A nanobody against the BTB domain of Inhibitor of Bruton tyrosine kinase

The surface this nanobody covers is a largely helical patch of aromatic and aliphatic side chains, mixed with a few polar and acidic ones. It belongs to the BTB domain of Inhibitor of Bruton tyrosine kinase from Xenopus laevis.

Target sequence: HDVTFQVGTKIFPAHKYILALRCDFFSKLFSSGEINSLDFPEVHQKGEDAAGCDLFVIEKIPPELFSHVLQFIYSDTCDMLL

Starting nanobody: QVQLQESGGGLVQAGDSLRLSCTTSGSSLSNYVMGWFRQAPGEEREFGASINMGGITTYADSVKGRFTISRDNAKNTVYLQMNSLKAEDTAVYYCAALGATKNGLDLGNLYWGQGTQVTVSS

A model of the two together, with the target as the first chain:
Amino acid sequence: HDVTFQVGTKIFPAHKYILALRCDFFSKLFSSGEINSLDFPEVHQKGEDAAGCDLFVIEKIPPELFSHVLQFIYSDTCDMLL
Amino acid sequence: QVQLQESGGGLVQAGDSLRLSCTTSGSSLSNYVMGWFRQAPGEEREFGASINMGGITTYADSVKGRFTISRDNAKNTVYLQMNSLKAEDTAVYYCAALGATKNGLDLGNLYWGQGTQVTVSS
């Protein structure tokens, strides 16, 4: 809703506070505004989308695998790999 | 440093079943989203099936009901059970692993195996 991931041809709208609450990587990303290329080298911020959400492009990762990461973060309180 | 090795491919007849295995080394499988992809000659690599760390699975429409992905984290192995095989399933099958956290893991890093050939004759 306030951030969008573009993965290949697929678009994944998301909520920064959920991602940051449940995943240390996103907590750092959204609090500092920096991307550590060694930790997640395929993610590139590309400004904002048409709705004014921060836009991140993820390269070379299949959207079918990436969607599992997001779904796991959103779908329960289970600590995916934190 | 995740290394993936597929096995179990071969030549089978249409209607047969075949089980592929993908064994990981260098890291625990439990920290990865795992998937199977396939590539026929002259075509792009195509998604087949995926399984996340909690056991949730997703399948391409072309294989739903015929293929089953599963994982055995104790053996660092992911399986693809392929039933009711068709000639159109002929491809090189690749195992993939996507890191999902930064706690000693390759968050966002994608690893591929070398592939195993599956040939389905009619």

Every structure and every verdict on binding here comes from computation, with nothing measured. Residues are numbered sequentially along each chain, not by an antibody scheme.

At the start, the binder's framework residues Phe37, Phe47 and Trp112 together cover target Pro62, Glu64 and Leu65. Its CDR1 and CDR2 loops gather around target His68, which forms hydrogen bonds with binder Ser50 and Thr58. CDR3 reaches across target Ile61 and Leu65 to Asp24 and Phe25. Each candidate is built on the incumbent, the best design so far, and compared with it.

1. Q: What comes of M34S in CDR1 with T101V and L107E in CDR3? A: The candidate ranks about level with the starting design, which remains the incumbent. The pose shifts, and glutamate gives up the leucine's contact with target Phe25. Binder residue 101 leaves target Leu82 to graze Phe72, while residue 34 still only brushes target Leu65. The original leucine contact may be contributing little.

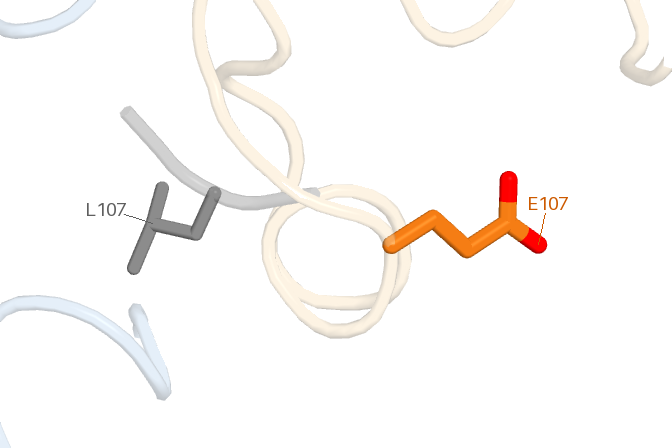
L107E, with the old side chain in gray and the new in orange; target residues, blue in these close-ups, are here too distant to be drawn. Throughout, dashed lines are the polar contacts of just the one model drawn; only those that persist from model to model count as bonds in the text.

2. Q: How does L107Y fare on its own? A: Computed binding is essentially unchanged, and the replacement is set aside. The tyrosine lies against target Cys23, Phe40 and Val69 instead of Phe25, while binder Thr58 loses its hydrogen bond to target His68. The gains and losses may cancel.

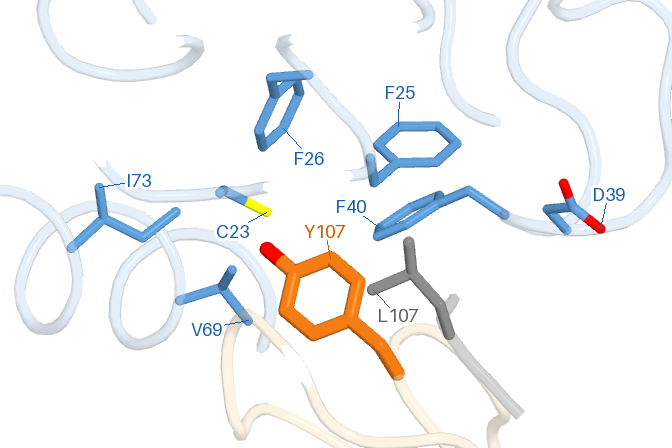
L107Y among target Cys23, Phe25, Phe40 and Val69.

3. Q: Suppose we combine G35S, S50R and L105D, one in each CDR? A: The modelled interface deteriorates. In the incumbent, Ser50 bonds to target His68, Gly35 grazes target Leu65, and Leu105 has no lasting partner. The candidate cannot be placed reliably, so its contacts are unknown. A long, charged arginine may not fit where serine does, though the other replacements could share the blame.

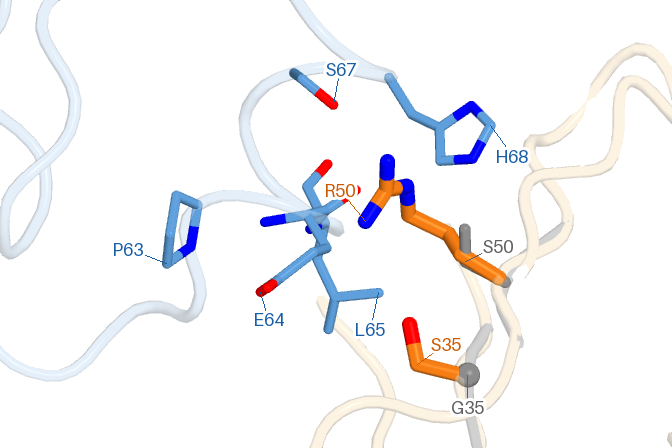
S50R and G35S, laid onto the incumbent's pose near target Glu64, Leu65 and His68.

4. Q: What about N31I and V33W in CDR1, with T57Y in CDR2? A: This candidate is predicted to bind worse, and it finds no dependable pose. Of the original residues, only binder Val33 has a steady contact, against target His68. Crowding by the much larger tryptophan is a reasonable suspicion, but it is not tested separately.

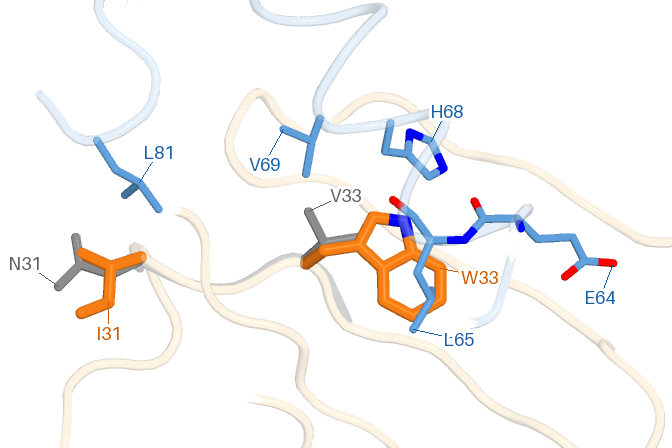
V33W and N31I on the incumbent's pose, with target Leu65, His68, Val69 and Leu81.

5. Q: Does L107P, a proline in CDR3, change matters? A: The ranking hardly moves, and the incumbent stays. Proline keeps the leucine's contact with target Phe25 and also meets Ile61. Its nonpolar ring seems an adequate substitute in this pose, despite the restriction it places on the backbone.

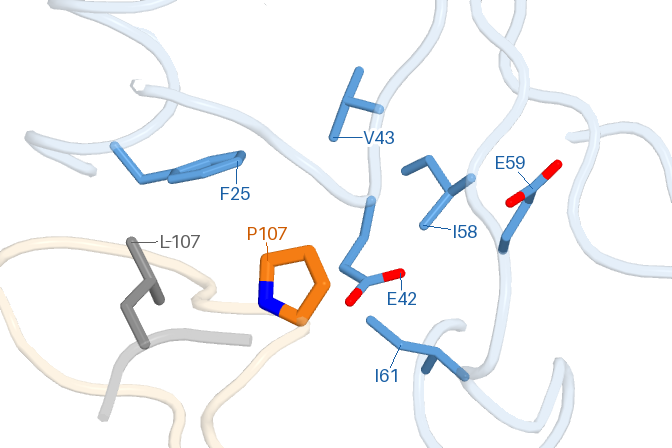
L107P beside target Phe25, Ile58 and Ile61.

6. Q: What happens with S50Q alone, in CDR2? A: Computed binding goes down. Serine's hydrogen bond to target His68 gives way to a complex with no trustworthy arrangement. Glutamine can also form hydrogen bonds, so polarity is apparently not enough: the site probably needs its polar group on a short side chain.

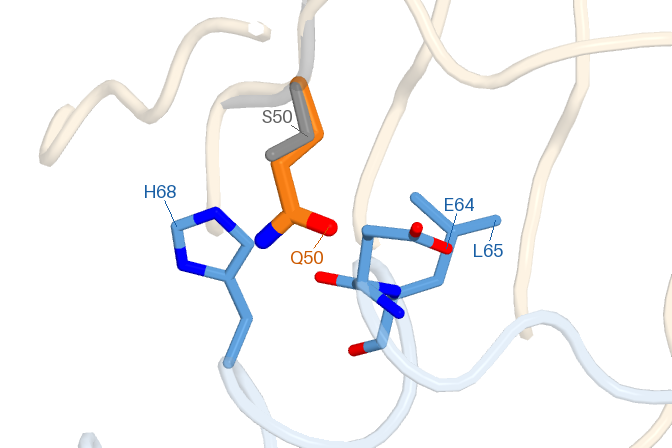
S50Q, placed on the incumbent's pose by target Glu64, Leu65 and His68.

7. Q: Where do S30H in CDR1 and L98I and K102R in CDR3 take us? A: The modelled interaction is about as strong as before, so none is kept. Binder residue 30 stays clear of the target, and Ile98 adds target Val69 to the existing contacts with Ile61 and Leu65. Where the lysine rests on target Asp24, Arg102 makes a backbone-to-backbone hydrogen bond, and it also bonds to the backbone of target Leu21. Extra contacts need not raise a design's rank.

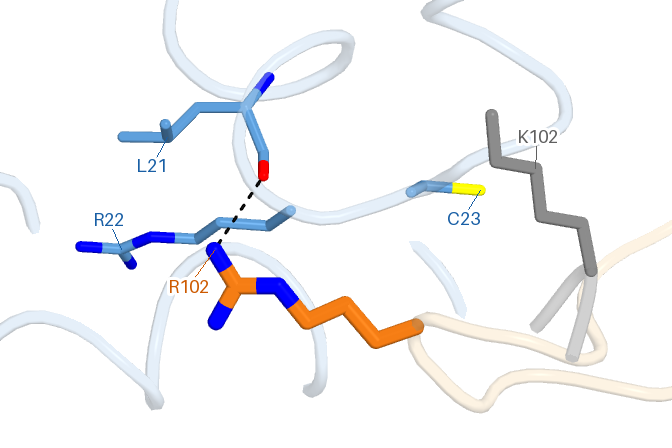
K102R near target Leu21, Arg22 and Cys23.

8. Q: And S50Y in CDR2, with L105M and L110F in CDR3? A: The candidate ranks lower, and its placement is uncertain. Aromatic rings replace the serine bonded to target His68 and the leucine resting on target Pro62, while binder position 105 has no steady contact to lose. The result fits a size limit at position 50, although Phe110 may also be at fault.

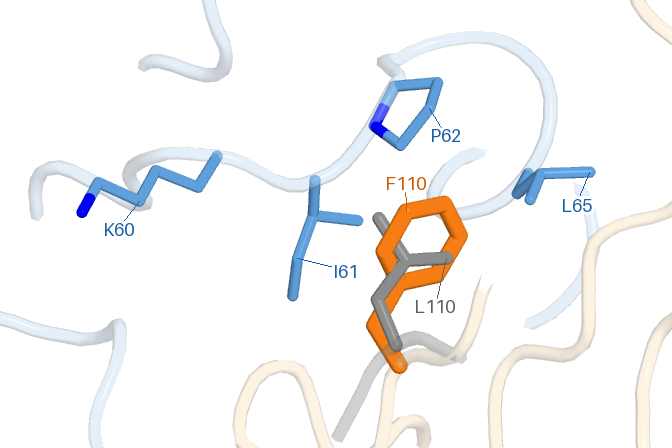
L110F, overlaid on the incumbent's pose with target Lys60, Ile61, Pro62 and Leu65.

9. Q: What should we expect from N31M and M34V in CDR1, plus L107N in CDR3? A: Predicted binding holds roughly steady, leaving the incumbent in place. Binder Met31 skims target Leu81, and Val34, like the methionine it replaces, skims target Leu65. The polar Asn107 only brushes target Phe25 and Asp39, again suggesting that this pose asks little of position 107.

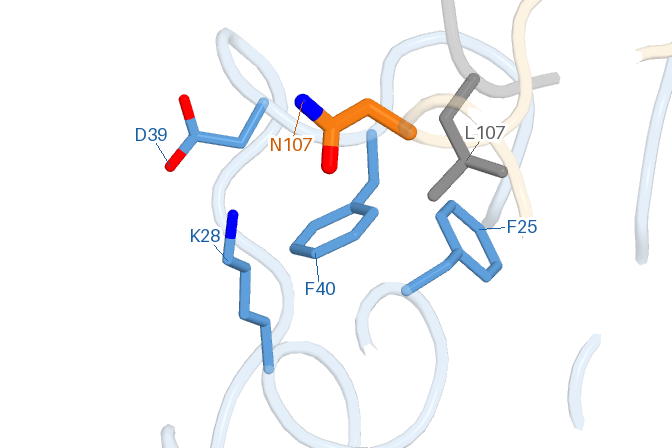
L107N with target Phe25, Lys28, Asp39 and Phe40.

10. Q: What do K102R, G108L and N109R do together in CDR3? A: The modelled interface improves greatly, and this candidate becomes the incumbent. The pose shifts. Where glycine merely skirts target Phe40, Glu42 and Ile61, Leu108 nestles against Phe25, Phe40, Phe66 and Val69. Binder Arg102 bonds to the backbones of target Asp24 and Phe72, lies along Phe72, and forms a salt bridge with Asp76. Binder residue 109 trades target Pro41 for Phe40 and hydrogen bonds to the backbones of Leu38 and Asp39. Elsewhere, binder Leu107 gains target Cys23, and Thr58 loses its bond to target His68. Covering an aromatic cluster with leucine is a plausible source of the gain, but the replacements arrive together and share the credit.

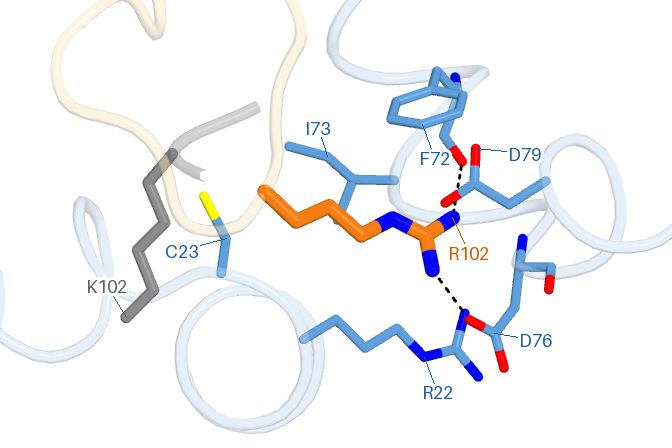
K102R with target Arg22, Phe72 and Asp76.

11. Q: Does the small CDR2 trim I56V register? A: The candidate ranks about the same and is not retained. Isoleucine and valine both make only glancing contact with target His68, so removing a methyl group probably uncovers little of the interface.

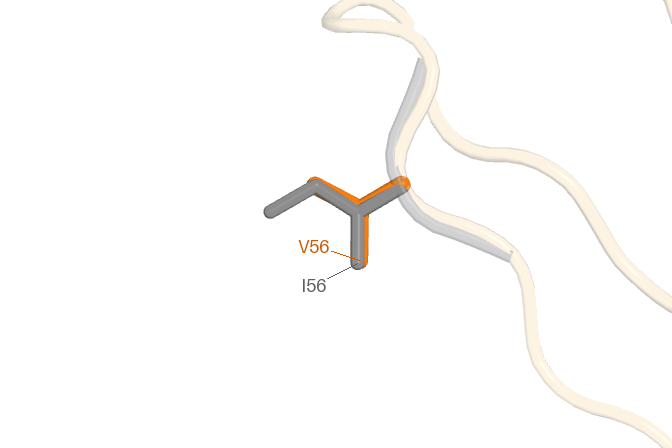
I56V, with no target residue near enough to be drawn.

12. Q: How do N52Y in CDR2 and L107I and R109S in CDR3 turn out? A: The modelled interaction gets much weaker. Binder Tyr52 keeps target His68 and adds Phe72, while Ile107 exchanges target Phe26 for Val69. Ser109 loses the arginine's hold on target Leu38, Asp39 and Phe40, and binder Leu108 also leaves Phe40. New contacts from binder Gly104 and Leu105 to target Asp24 and Lys28 do not compensate. Letting go of the stretch around Phe40 may contribute, but the cause is not isolated.

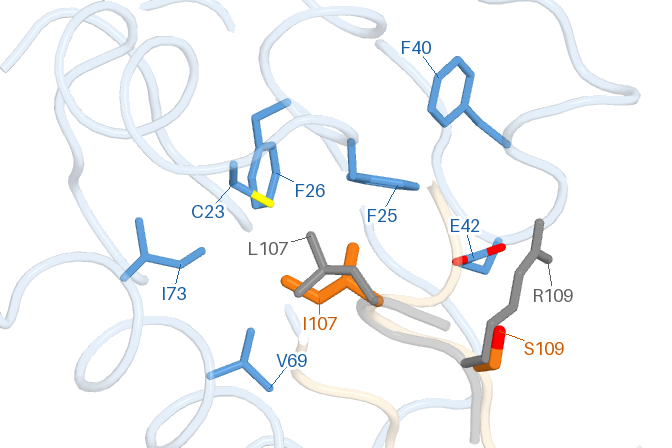
L107I and R109S among target Cys23, Phe25, Phe26, Phe40 and Val69.

13. Q: What if the only replacement is L108V, in CDR3? A: Computed binding goes down sharply. Valine touches target Phe25 and Ile61 but no longer reaches Phe40, Phe66 or Val69, and binder Arg109 loses its bond to the backbone of target Leu38. Both side chains are hydrophobic, so shape is the likely issue: valine is shorter and branches closer to the backbone.

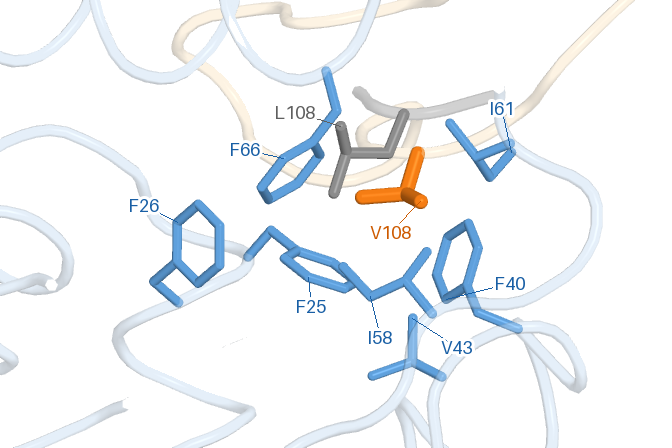
L108V with target Phe25, Phe40, Ile61 and Phe66.

14. Q: What does N103W bring to CDR3? A: There is no appreciable change in rank, and the incumbent stands. Asparagine scarcely meets target Asp24, whereas tryptophan lies against both Arg22 and Asp24. Those charged neighbours presumably offer little reward for a large hydrophobic ring.

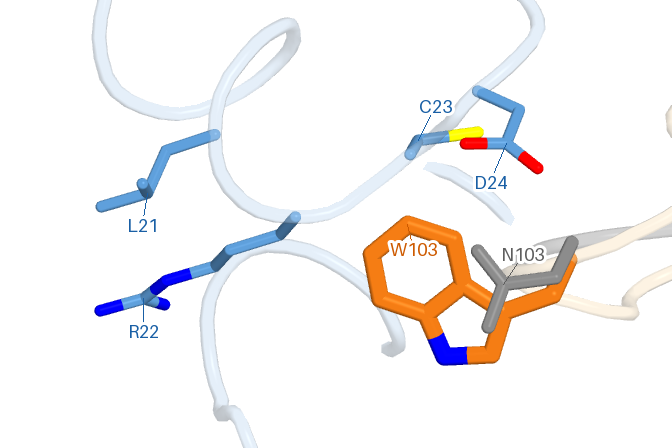
N103W alongside target Arg22 and Asp24.

15. Q: What follows from the charged trio of S50E in CDR2 and A100R and R109E in CDR3? A: The candidate is predicted to bind far worse, and no credible pose emerges. It lengthens the side chain bonded to target His68, puts a charge near nonpolar target Val69 and Phe72, and removes the arginine bonded to target Leu38 and Asp39. Glutamate might also be repelled by Asp39. Any of these could matter.

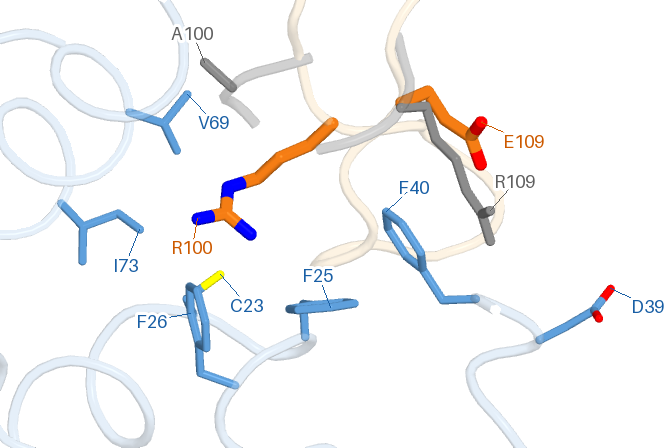
A100R and R109E on the incumbent's pose, with target Phe25, Asp39, Phe40 and Val69.

16. Q: How about S50D in CDR2, with L98Y and N103H in CDR3? A: This combination ranks far lower. Binder Asp50 preserves the hydrogen bond to target His68 and touches Leu65. Binder Tyr98 adds target Phe66 to the leucine's contacts, and residue 103 moves from the edge of target Asp24 to Leu82. Binder Thr58 regains its bond to His68, but Arg102 loses its packing against target Phe72 and Asp76 and its bond to the Phe72 backbone. That loss, or the cost of burying an aspartate, may outweigh the gains.

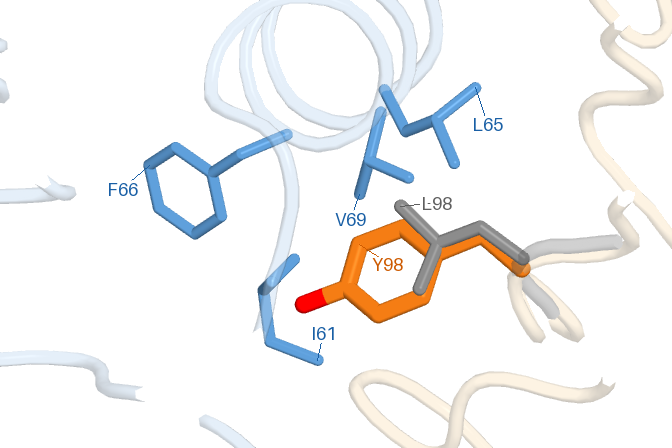
L98Y against target Ile61, Leu65, Phe66 and Val69.

17. Q: What is the effect of G99L alone, in CDR3? A: The modelled interaction gets stronger, and the replacement joins the incumbent. Its own contacts do not explain why, since leucine, like glycine, only grazes target Val69. Elsewhere, binder Gly104 gains a backbone hydrogen bond to target Asp24, Leu105 meets target Lys28, and Leu107 trades target Cys23 for Val69. Binder Leu108 lets go of target Phe40, and Arg109 of target Leu38. Replacing a flexible glycine may favor a different loop shape.

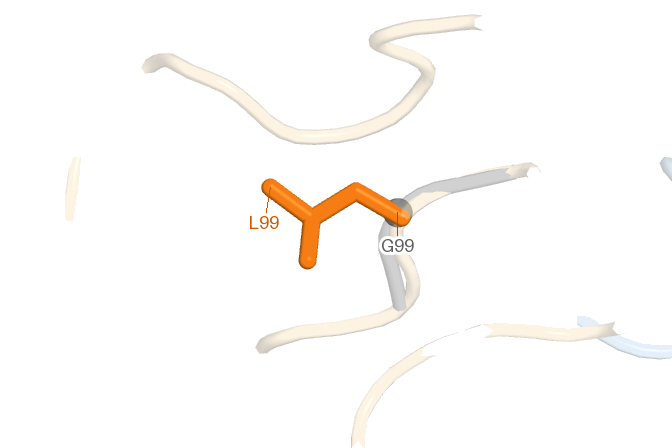
G99L, with no target residue within drawing distance.

18. Q: What do we get from M34I in CDR1, with L107W and L108F in CDR3? A: The modelled interface deteriorates badly. Binder residue 34 still just brushes target Leu65. Binder Trp107 adds target Cys23 and Ile73, while Phe108 keeps target Phe25 and Phe66 but exchanges Val69 for Val43, Ile58 and Ile61. The wider contacts do not account for the decline; perhaps adjacent large rings fit this surface less comfortably than leucines.

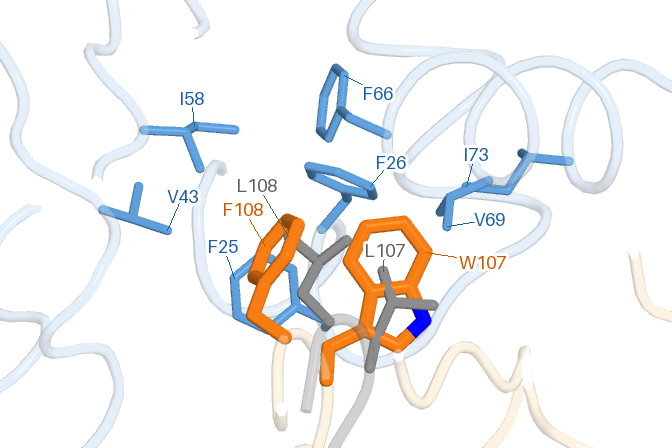
L108F and L107W amid target Phe25, Phe26, Val43, Ile58, Phe66 and Val69.

19. Q: How does the design respond to S28P, G54F and G104S, one in each CDR? A: It ranks lower, and the incumbent stays. Binder residue 28 remains out of contact, and Phe54 gains target Phe72. Ser104, however, loses the glycine's backbone hydrogen bond to target Asp24, and binder Leu110 slips off target Ile61. Glycine may allow a bend that serine resists, though these replacements are not tested apart.

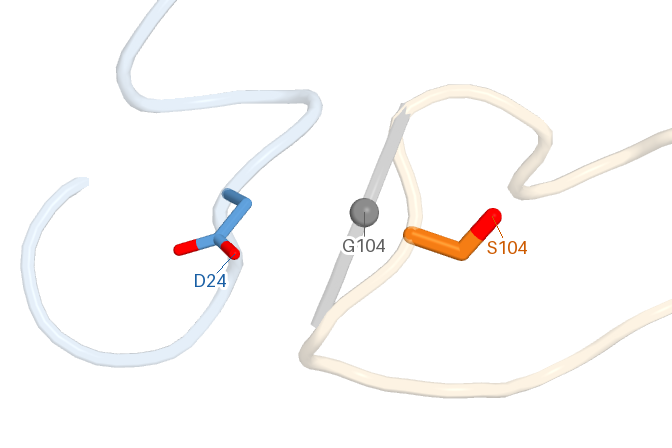
G104S next to target Asp24.

The best design overall is candidate 17, which carries G99L, K102R, G108L and N109R. It ranks far higher than the start, and its interface is predicted with confidence.

Final nanobody: QVQLQESGGGLVQAGDSLRLSCTTSGSSLSNYVMGWFRQAPGEEREFGASINMGGITTYADSVKGRFTISRDNAKNTVYLQMNSLKAEDTAVYYCAALLATRNGLDLLRLYWGQGTQVTVSS

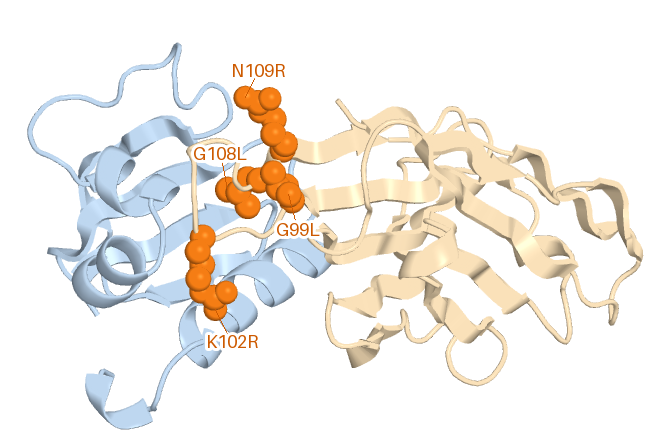
The whole final complex, with the target in pale blue, the binder in pale orange, and side chains that differ from the start as orange spheres.

So what does this target want from a binder? The predictions favor medium-sized aliphatic side chains over its hydrophobic helical face. The clearest case is binder Leu108, on target Phe25, Phe66 and Val69. Beside it, binder Leu107 covers target Phe25, Phe26 and Val69, and Leu98 covers target Ile61, Leu65 and Val69. Binder Phe37, Leu110 and Trp112 enclose target Pro62.

Around that core, the favored design has a short polar side chain, Ser50, bonded to target His68, and a long basic one, Arg102, paired with target Asp76. The backbones of binder Arg102 and Gly104 hold target Asp24, and Leu99 appears to help indirectly. Binder Arg109 is carried along but is not among the final steady contacts, so its own value is uncertain.

The predictions argue against a long side chain at binder position 50 and against shortening Leu108 to valine. Less directly, because the evidence comes from combined replacements, they discourage aspartate at 50, tryptophan at 33, paired aromatics at 107 and 108, and giving up Gly104. On this surface, they favor side chains of fitting length and shape over those that simply touch more of the target.